The target was a helix-turn-helix transcriptional regulator from Cystobacterineae, possibly a single domain of it.

Target sequence: MSGLRRRILVGPTSRNIAESWKAPRAAVLRPIQESFFEQRALELTYRANDVRTVRVVEPHYLLLSWPAWFLLVWDHLRGAVRMLRVDRIESARLTGSTFRVRSSESMLATLGDVFAAL

Starting nanobody, numbered sequentially like the target: QVQLVESGGGSVQAGGSLRLSCAASGSVSDFLRLGWFRQAPGKEREGVAALNNVAGKPYYADSVKGRFTVSLDNAKNTVYLQMNSLKPEDTALYYCAADDELSLDILSPKGIDYWGQGTQVTVSA

Modelled complex:
Amino acid sequence: MSGLRRRILVGPTSRNIAESWKAPRAAVLRPIQESFFEQRALELTYRANDVRTVRVVEPHYLLLSWPAWFLLVWDHLRGAVRMLRVDRIESARLTGSTFRVRSSESMLATLGDVFAAL
Amino acid sequence: QVQLVESGGGSVQAGGSLRLSCAASGSVSDFLRLGWFRQAPGKEREGVAALNNVAGKPYYADSVKGRFTVSLDNAKNTVYLQMNSLKPEDTALYYCAADDELSLDILSPKGIDYWGQGTQVTVSA
């Protein structure tokens, strides 16, 4: 069984988010995809409610909850696991640092109630 | 700027009910975590009730399970806490909270992006 399938989790329809969700731009998706598949840390700018932050993250899991896409990341700045909306990533670039994928059990905690592997 | 404004606090006798409201200036549908935290004098801030807004799933502290209900009204851009069968131990300053990102422990105050100023709830014996 491919290890990549274990890194993509599916949850319920995100009805509360559907009207505000916007398709991510290809220019942002490319470095995210490379970071995810090559297991290289990603520097990104995250924007929500007019607050903009820059952080380095490790994208361990992709969470799909139609129409929304989320990344489950280790956030180096905050030293914590975070769930980020992909459409809120304003810009992204790869870094030279690599990471090993952490187990879904340790990263999902209570989210395991709502997300499962494909 | 996101602002969260609580209302509905006050004094009530044990066994009574109160309904707290939290009006948000930003869209409540954009937050991933929405909920209520409380802080009693001399104690640390603790989670009371929160929603995982992805699934709309509520989570409650054991101490309030079955007595409190958290809910969301998207049309009014408001989060509610219905508090029934109130006890003196529920006396605290109650805070509305919201998060653009989700912390894995839904009831942990860590990683909360936005806090309200708080509304006092006092339950007399």
């Amino acid at each position: 069984m491919s290890g990549l399938r274990r890194r993509i989790l599916v949850g319920p329809t995100s009805r509360n988010i559907a009207e505000s969700w916007k398709a991510p731009r290809a220019a942002v998706l490319r470095p995210i995809q490379e970071s995810f598949f090559e297991q290289r840390a990603l520097e990104l700018t995250y924007r929500a409610n007019d607050v903009r932050t820059v952080r380095v993250v490790e994208p361990h899991y992709l969470l799909l909850s139609w129409p929304a896409w989320f990344l489950l990341v280790w956030d180096h700045l905050r030293g914590a696991v975070r769930m980020l909306r992909v459409d809120r990533i304003e810009s992204a670039r790869l870094t030279g640092s690599t990471f090993r994928v952490r187990s879904s059990e340790s990263m999902l905690a209570t989210l395991g109630d709502v997300f499962a592997a494909l | 700027q996101v602002q969260l404004v609580e209302s509905g606090g006050g004094s009530v006798q044990a066994g009574g009910s109160l309904r707290l409201s939290c009006a948000a200036s930003g869209s409540v549908s954009d937050f991933l975590r929405l909920g209520w935290f409380r802080q009693a004098p001399g104690k640390e801030r603790e989670g009371v009730a929160a929603l995982n807004n992805v699934a709309g799933k509520p989570y409650y502290a054991d101490s309030v399970k079955g007595r409190f209900t958290v809910s969301l009204d998207n049309a009014k851009n408001t989060v509610y806490l219905q508090m029934n069968s109130l006890k003196p131990e529920d006396t605290a300053l109650y805070y509305c909270a919201a998060d653009d990102e989700l912390s894995l422990d839904i009831l942990s105050p860590k990683g909360i992006d936005y806090w309200g100023q708080g509304t006092q709830v006092t339950v007399s014996a």

All structures and binding effects here, however plausible, were computed rather than measured.

The first design mutated the binder's phenylalanine 31 to glutamate and isoleucine 106 to histidine, and its predicted binding was far weaker than the starting nanobody's. Phe31 had only grazed the target's Asn49 and Arg88, and Ile106 its Thr110. No reliable complex emerged afterward, so neither mutation could be singled out.

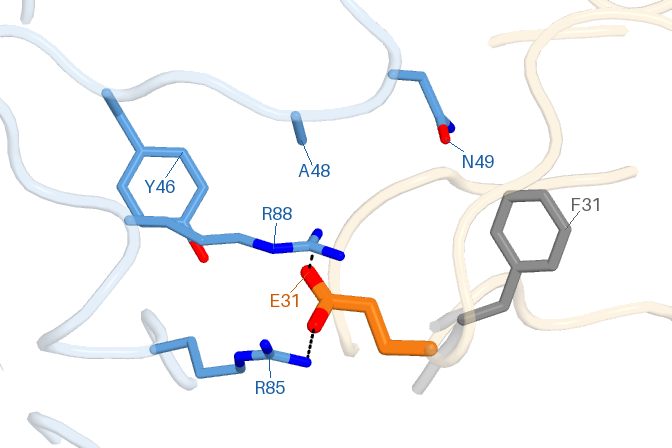
Phenylalanine 31 to glutamate near the target's Asn49 and Arg88, with the old side chain gray, the new one orange and target residues blue. Dashes in these pictures mark polar contacts in a single prediction; the discussion ignores those that don't recur across predictions.

Mutating leucine 102 to valine, in CDR3, left predicted binding about unchanged. Both residues made a backbone-to-backbone hydrogen bond with the target's Met83 and packed against its Met83 and Leu111, so the shorter side chain apparently sufficed.

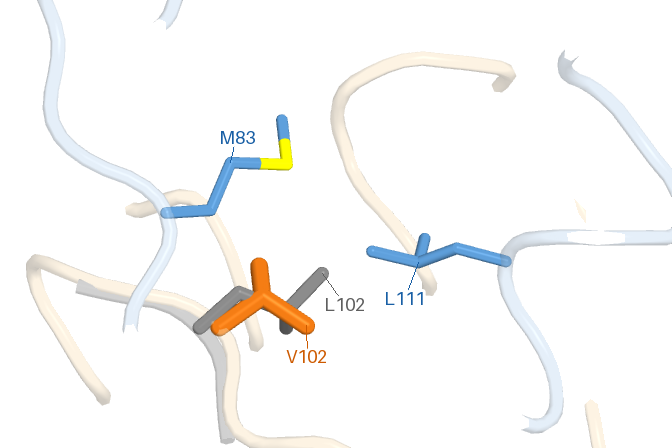
Leucine 102 to valine, with the target's Met83 and Leu111.

The design with aspartate 100 to histidine and serine 103 to aspartate was predicted to bind more strongly, and became the running best. His100 kept contact with the target's Ala48 and Arg88, and packed on its Asn49 where aspartate had hydrogen-bonded. Ser103 had hardly reached the target, whereas Asp103 formed a salt bridge with its Arg82. That charge pairing plausibly helped, though neither mutation was tested alone.

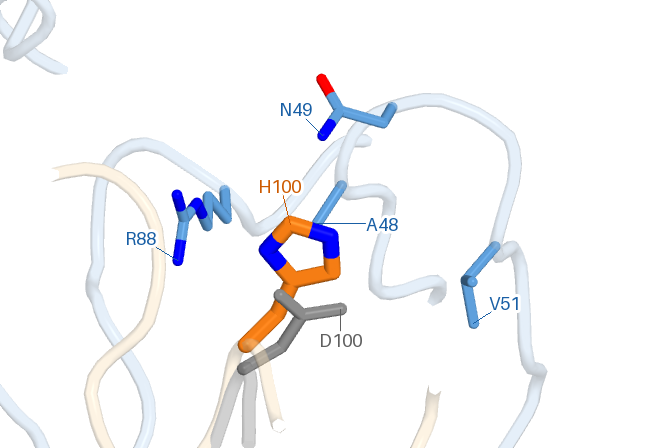
Aspartate 100 to histidine, with the target's Ala48, Asn49, Val51 and Arg88.

With valine 54 to leucine and leucine 102 to tyrosine, computed affinity trailed the running best by a wide margin. Leu54, in CDR2, added the target's Phe115 to its Phe70 and Met83 contacts, and Tyr102 added a hydrogen bond to the target's Thr110. However, the binder's Asp103 stopped packing on Arg82 and its Leu104 left the target's Leu72, suggesting that the extra bulk unseated CDR3.

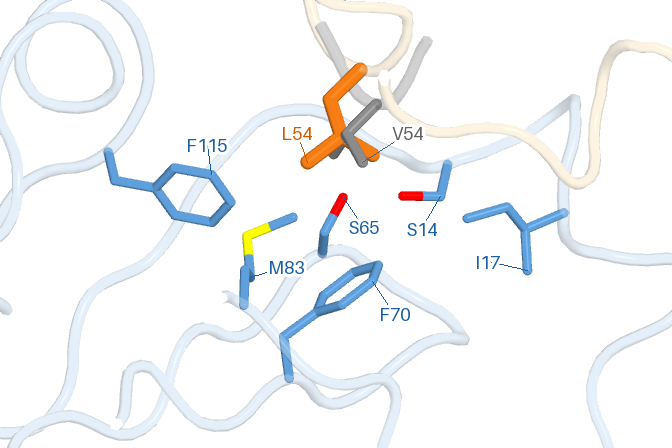
Valine 54 to leucine, with the target's Phe70, Met83 and Phe115.

Incorporating alanine 55 to serine was not expected to alter affinity appreciably. Either small side chain rested against the target's Val114, and the hydroxyl found no hydrogen-bonding partner on the target.

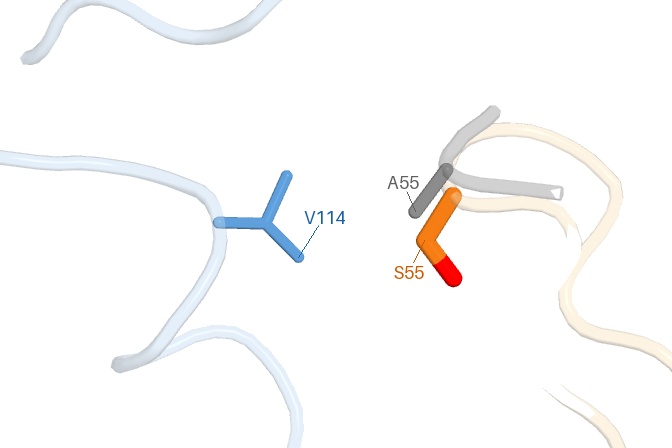
Alanine 55 to serine, with the target's Val114.

For histidine 100 to glycine with leucine 102 to tyrosine, predicted affinity was lower than the running best's. Glycine gave up the packing on the target's Ala48 and Asn49 and the backbone hydrogen bond to its Arg88, while Tyr102 merely reproduced leucine's contacts. The emptied site at 100 was a plausible cause, but tyrosine could also have contributed.

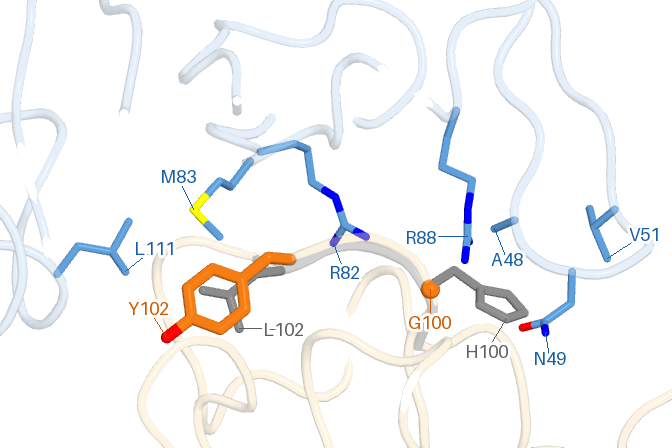
Leucine 102 to tyrosine and histidine 100 to glycine, with the target's Ala48, Asn49, Met83, Arg88 and Leu111.

Leucine 102 to valine was assessed again, now between His100 and Asp103, and modelled binding was stronger, making this design the running best. Val102 kept the backbone pairing and packing with the target's Met83 but lost its Leu111. The contacts did not explain the gain, although valine's preference for an extended backbone may have suited the pairing in this altered loop.

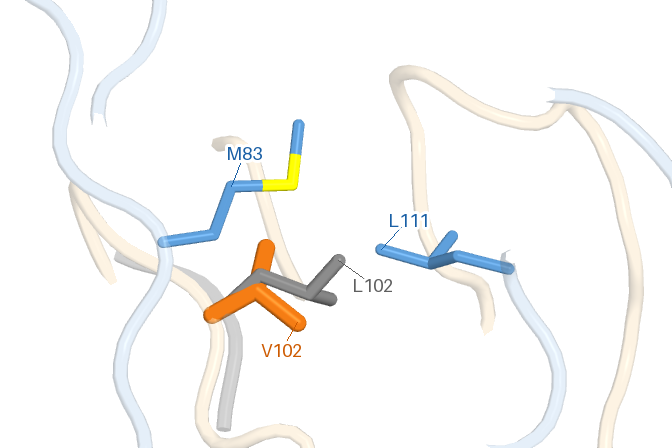
Leucine 102 to valine, with the target's Met83 and Leu111.

Changing the binder's glycine 111 to isoleucine was expected to compromise binding severely. Glycine's backbone had hydrogen-bonded to the target's Arg82; isoleucine instead packed against its Arg78 and Arg82, and the binder's Asp103 lost its packing on Arg82. The loop may have needed glycine's small size and flexibility here.

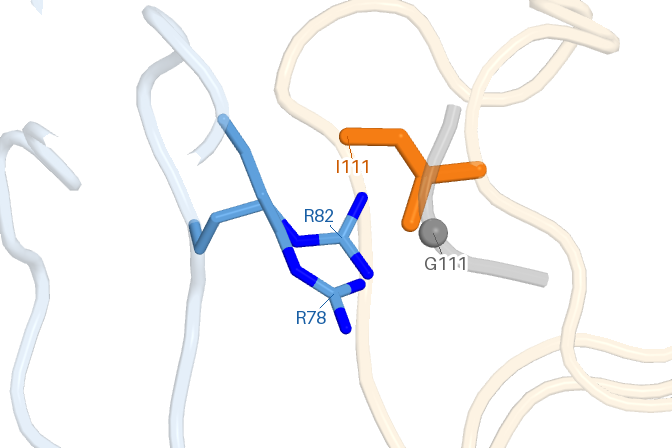
Glycine 111 to isoleucine, with the target's Arg78 and Arg82.

The arginine 33 to leucine design was predicted to bind far less strongly. This CDR1 arginine had sat near the target's like-charged Arg82, and leucine made no stable target contact. Although the apparent repulsion disappeared, so did packing on Arg82 by the binder's Asp103 and Leu104. Arg33 may have been holding the acidic CDR3 in shape.

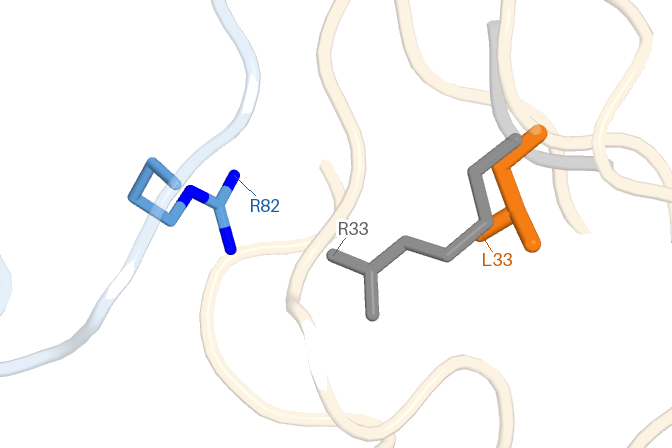
Arginine 33 to leucine, with the target's Arg82.

With leucine 32 to tyrosine, expected affinity fell far short of the running best. Leucine had nestled against the target's Phe70 and Arg85, whereas tyrosine yielded no dependable binding geometry. The larger ring may not have fitted there.

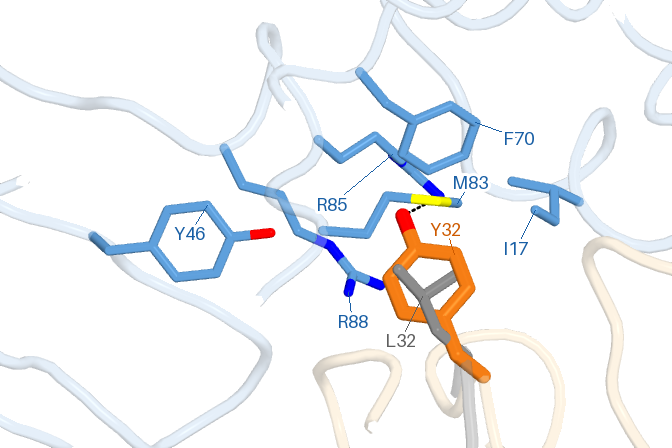
Leucine 32 to tyrosine, with the target's Phe70, Met83 and Arg85.

Incorporating serine 29 to glutamine was predicted to leave affinity much the same. Glutamine still packed on the target's Asn16 but lost serine's hydrogen bond to that residue's backbone, so the bond seemed dispensable.

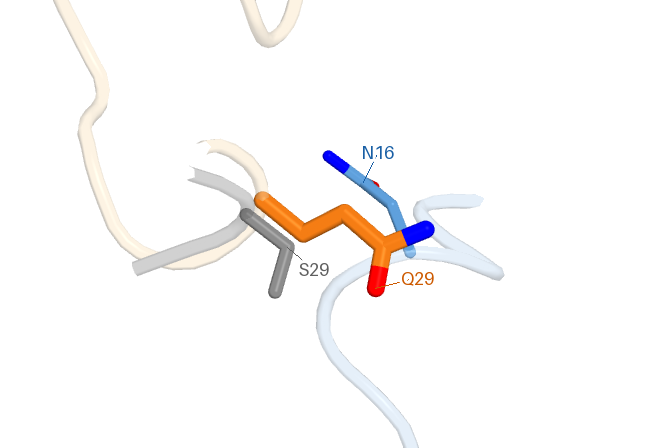
Serine 29 to glutamine, with the target's Asn16.

For leucine 32 to phenylalanine with tyrosine 59 to lysine, computed affinity was far below the running best's. Phe32 kept leucine's contacts and reached the target's Ile17, while Lys59 lost tyrosine's hydrogen bond and packing with the target's Thr110. Either mutation could have been responsible, though both aromatic residues tried at 32 had now appeared in poor designs.

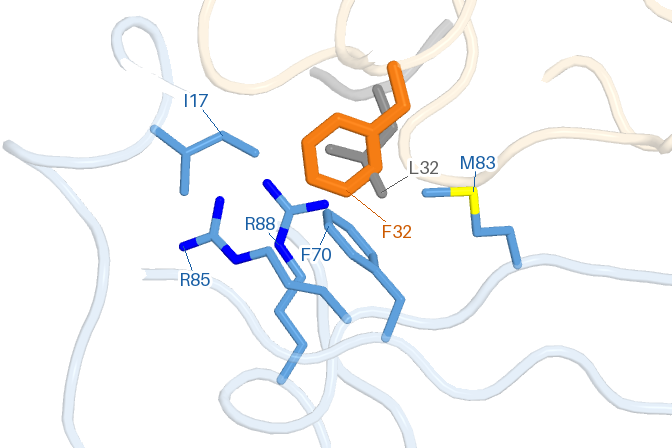
Leucine 32 to phenylalanine, with the target's Ile17, Phe70 and Arg85.

The next design carried valine 54 to isoleucine, and its modelled binding was weaker than the running best's. Like leucine earlier, isoleucine reached the target's Phe115 while keeping Phe70 and Met83. No lost contact explained the decline; perhaps one more carbon crowded a hydrophobic patch that valine already filled.

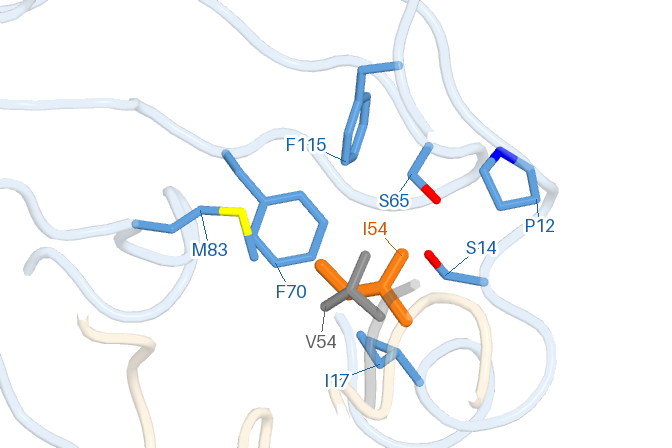
Valine 54 to isoleucine, with the target's Phe70, Met83 and Phe115.

Mutating the binder's lysine 110 to aspartate impaired computed binding. The backbone hydrogen bond to the target's Arg82 survived, but lysine's bond to the target's Gly79 backbone vanished. Aspartate was presumably too short, and could not donate that bond; the target's nearby arginines gave it no salt bridge in return.

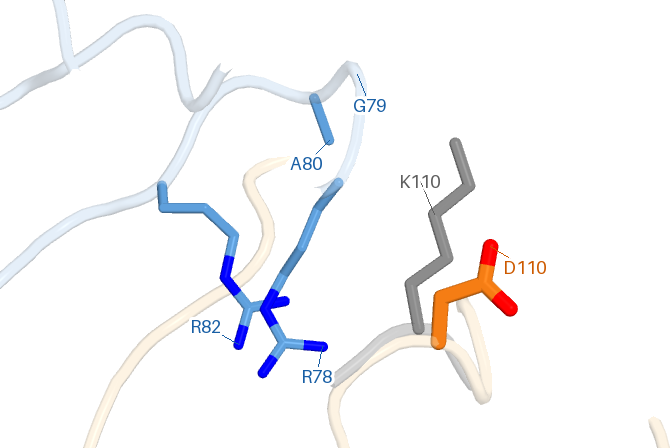
Lysine 110 to aspartate, with the target's Arg78, Gly79 and Arg82.

The design with aspartate 30 to serine and leucine 104 to phenylalanine was expected to bind less strongly. Residue 30 traded a hydrogen bond to the target's Ser20 for a backbone bond to its Arg88. Leu104 had paired backbones with the target's Val81 and packed on its Leu72, Val81, Arg82 and Leu111. Phe104 kept only the Val81 packing and shifted toward target residues 106 to 109. The ring may have outgrown leucine's site, though the two mutations were not separated.

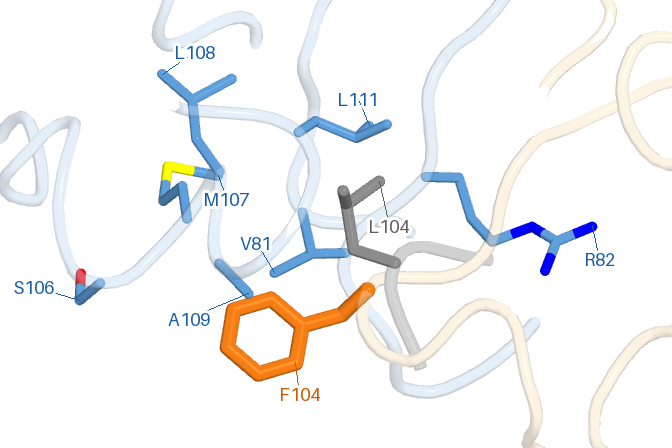
Leucine 104 to phenylalanine, with the target's Val81, Arg82, Met107, Leu108 and Leu111.

With the binder's lysine 110 to arginine, predicted affinity far exceeded that of the running best, which this design replaced. Arginine kept the backbone bond to the target's Arg82 and exchanged the Gly79 bond for packing on the target's Arg78 and Ala80. Taken with the aspartate result, this suggested that reach and packing surface mattered more than opposing the target's positive charge.

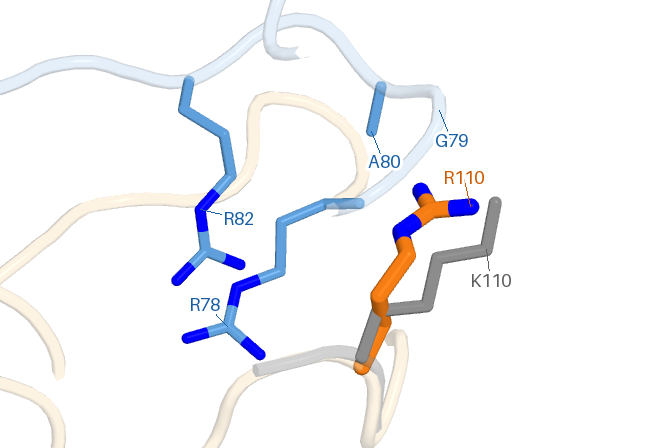
Lysine 110 to arginine, with the target's Arg78, Gly79, Ala80 and Arg82.

Incorporating alanine 55 to histidine and aspartate 103 to tyrosine was expected to reduce affinity sharply. His55 still touched the target's Val114. Tyr103 hydrogen-bonded to the target's Arg78 and Arg82 and packed on its Ala80, but forfeited the Arg82 salt bridge, and the binder's Tyr59 lost its hydrogen bond to Thr110. The missing charge or crowding at 55 could each have contributed.

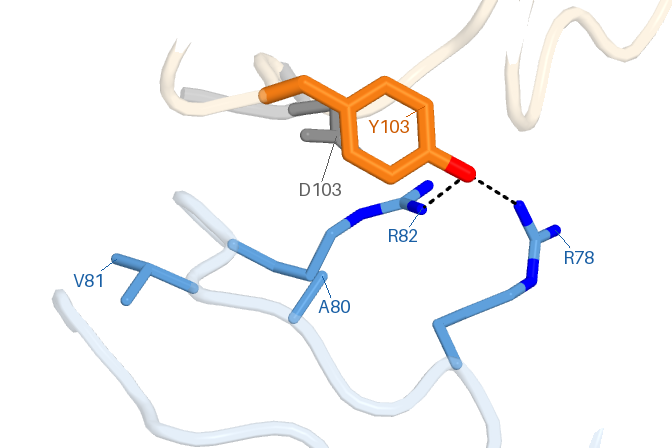
Aspartate 103 to tyrosine, with the target's Arg78, Ala80 and Arg82.

The best design overall carried aspartate 100 to histidine, leucine 102 to valine, serine 103 to aspartate and lysine 110 to arginine, all in CDR3. Its interface was confidently modelled, and its predicted binding was far stronger than the starting nanobody's.

Final sequence: QVQLVESGGGSVQAGGSLRLSCAASGSVSDFLRLGWFRQAPGKEREGVAALNNVAGKPYYADSVKGRFTVSLDNAKNTVYLQMNSLKPEDTALYYCAADHEVDLDILSPRGIDYWGQGTQVTVSA

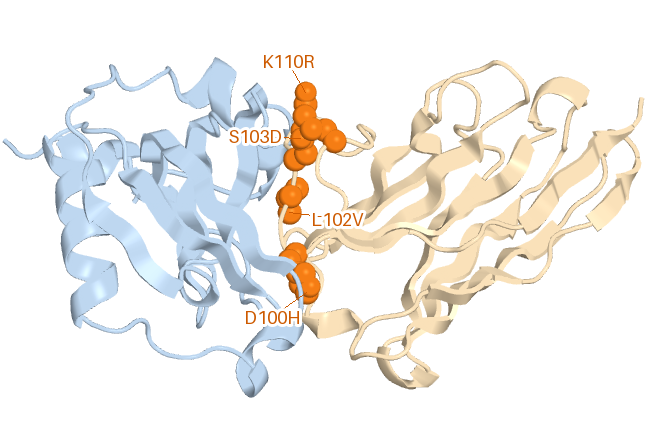
The whole final complex, with the target pale blue, the binder pale orange and side chains differing from the start as orange spheres.

The predictions favored a CDR3 lying along the target's strand from Val81 to Met83, with compact aliphatic residues, Val102 and Leu104, pairing backbones with it. The binder's acidic Asp99, Glu101 and Asp103 formed salt bridges with the target's Arg82, with Glu101 also engaging its Arg55. Histidine suited binder position 100, beside the target's Ala48 and Asn49, and arginine suited 110, against its Arg78 and Ala80. Outside CDR3, the models favored modest hydrophobic residues, Leu32 and Val54, on the target's Phe70, and retained Tyr59 against its Thr110. Binder positions 29 and 55 tolerated small polar changes.

The predictions argued against tyrosine at binder position 32, isoleucine at 54, aspartate at 110, and replacing Gly111 or Arg33 with hydrophobic residues. Aromatics at 102, 103 and 104 were also suspect, though they appeared only alongside other mutations. Extra contacts from bulkier side chains seldom raised predicted affinity, and designs that loosened the packing around the target's Arg82 fared poorly.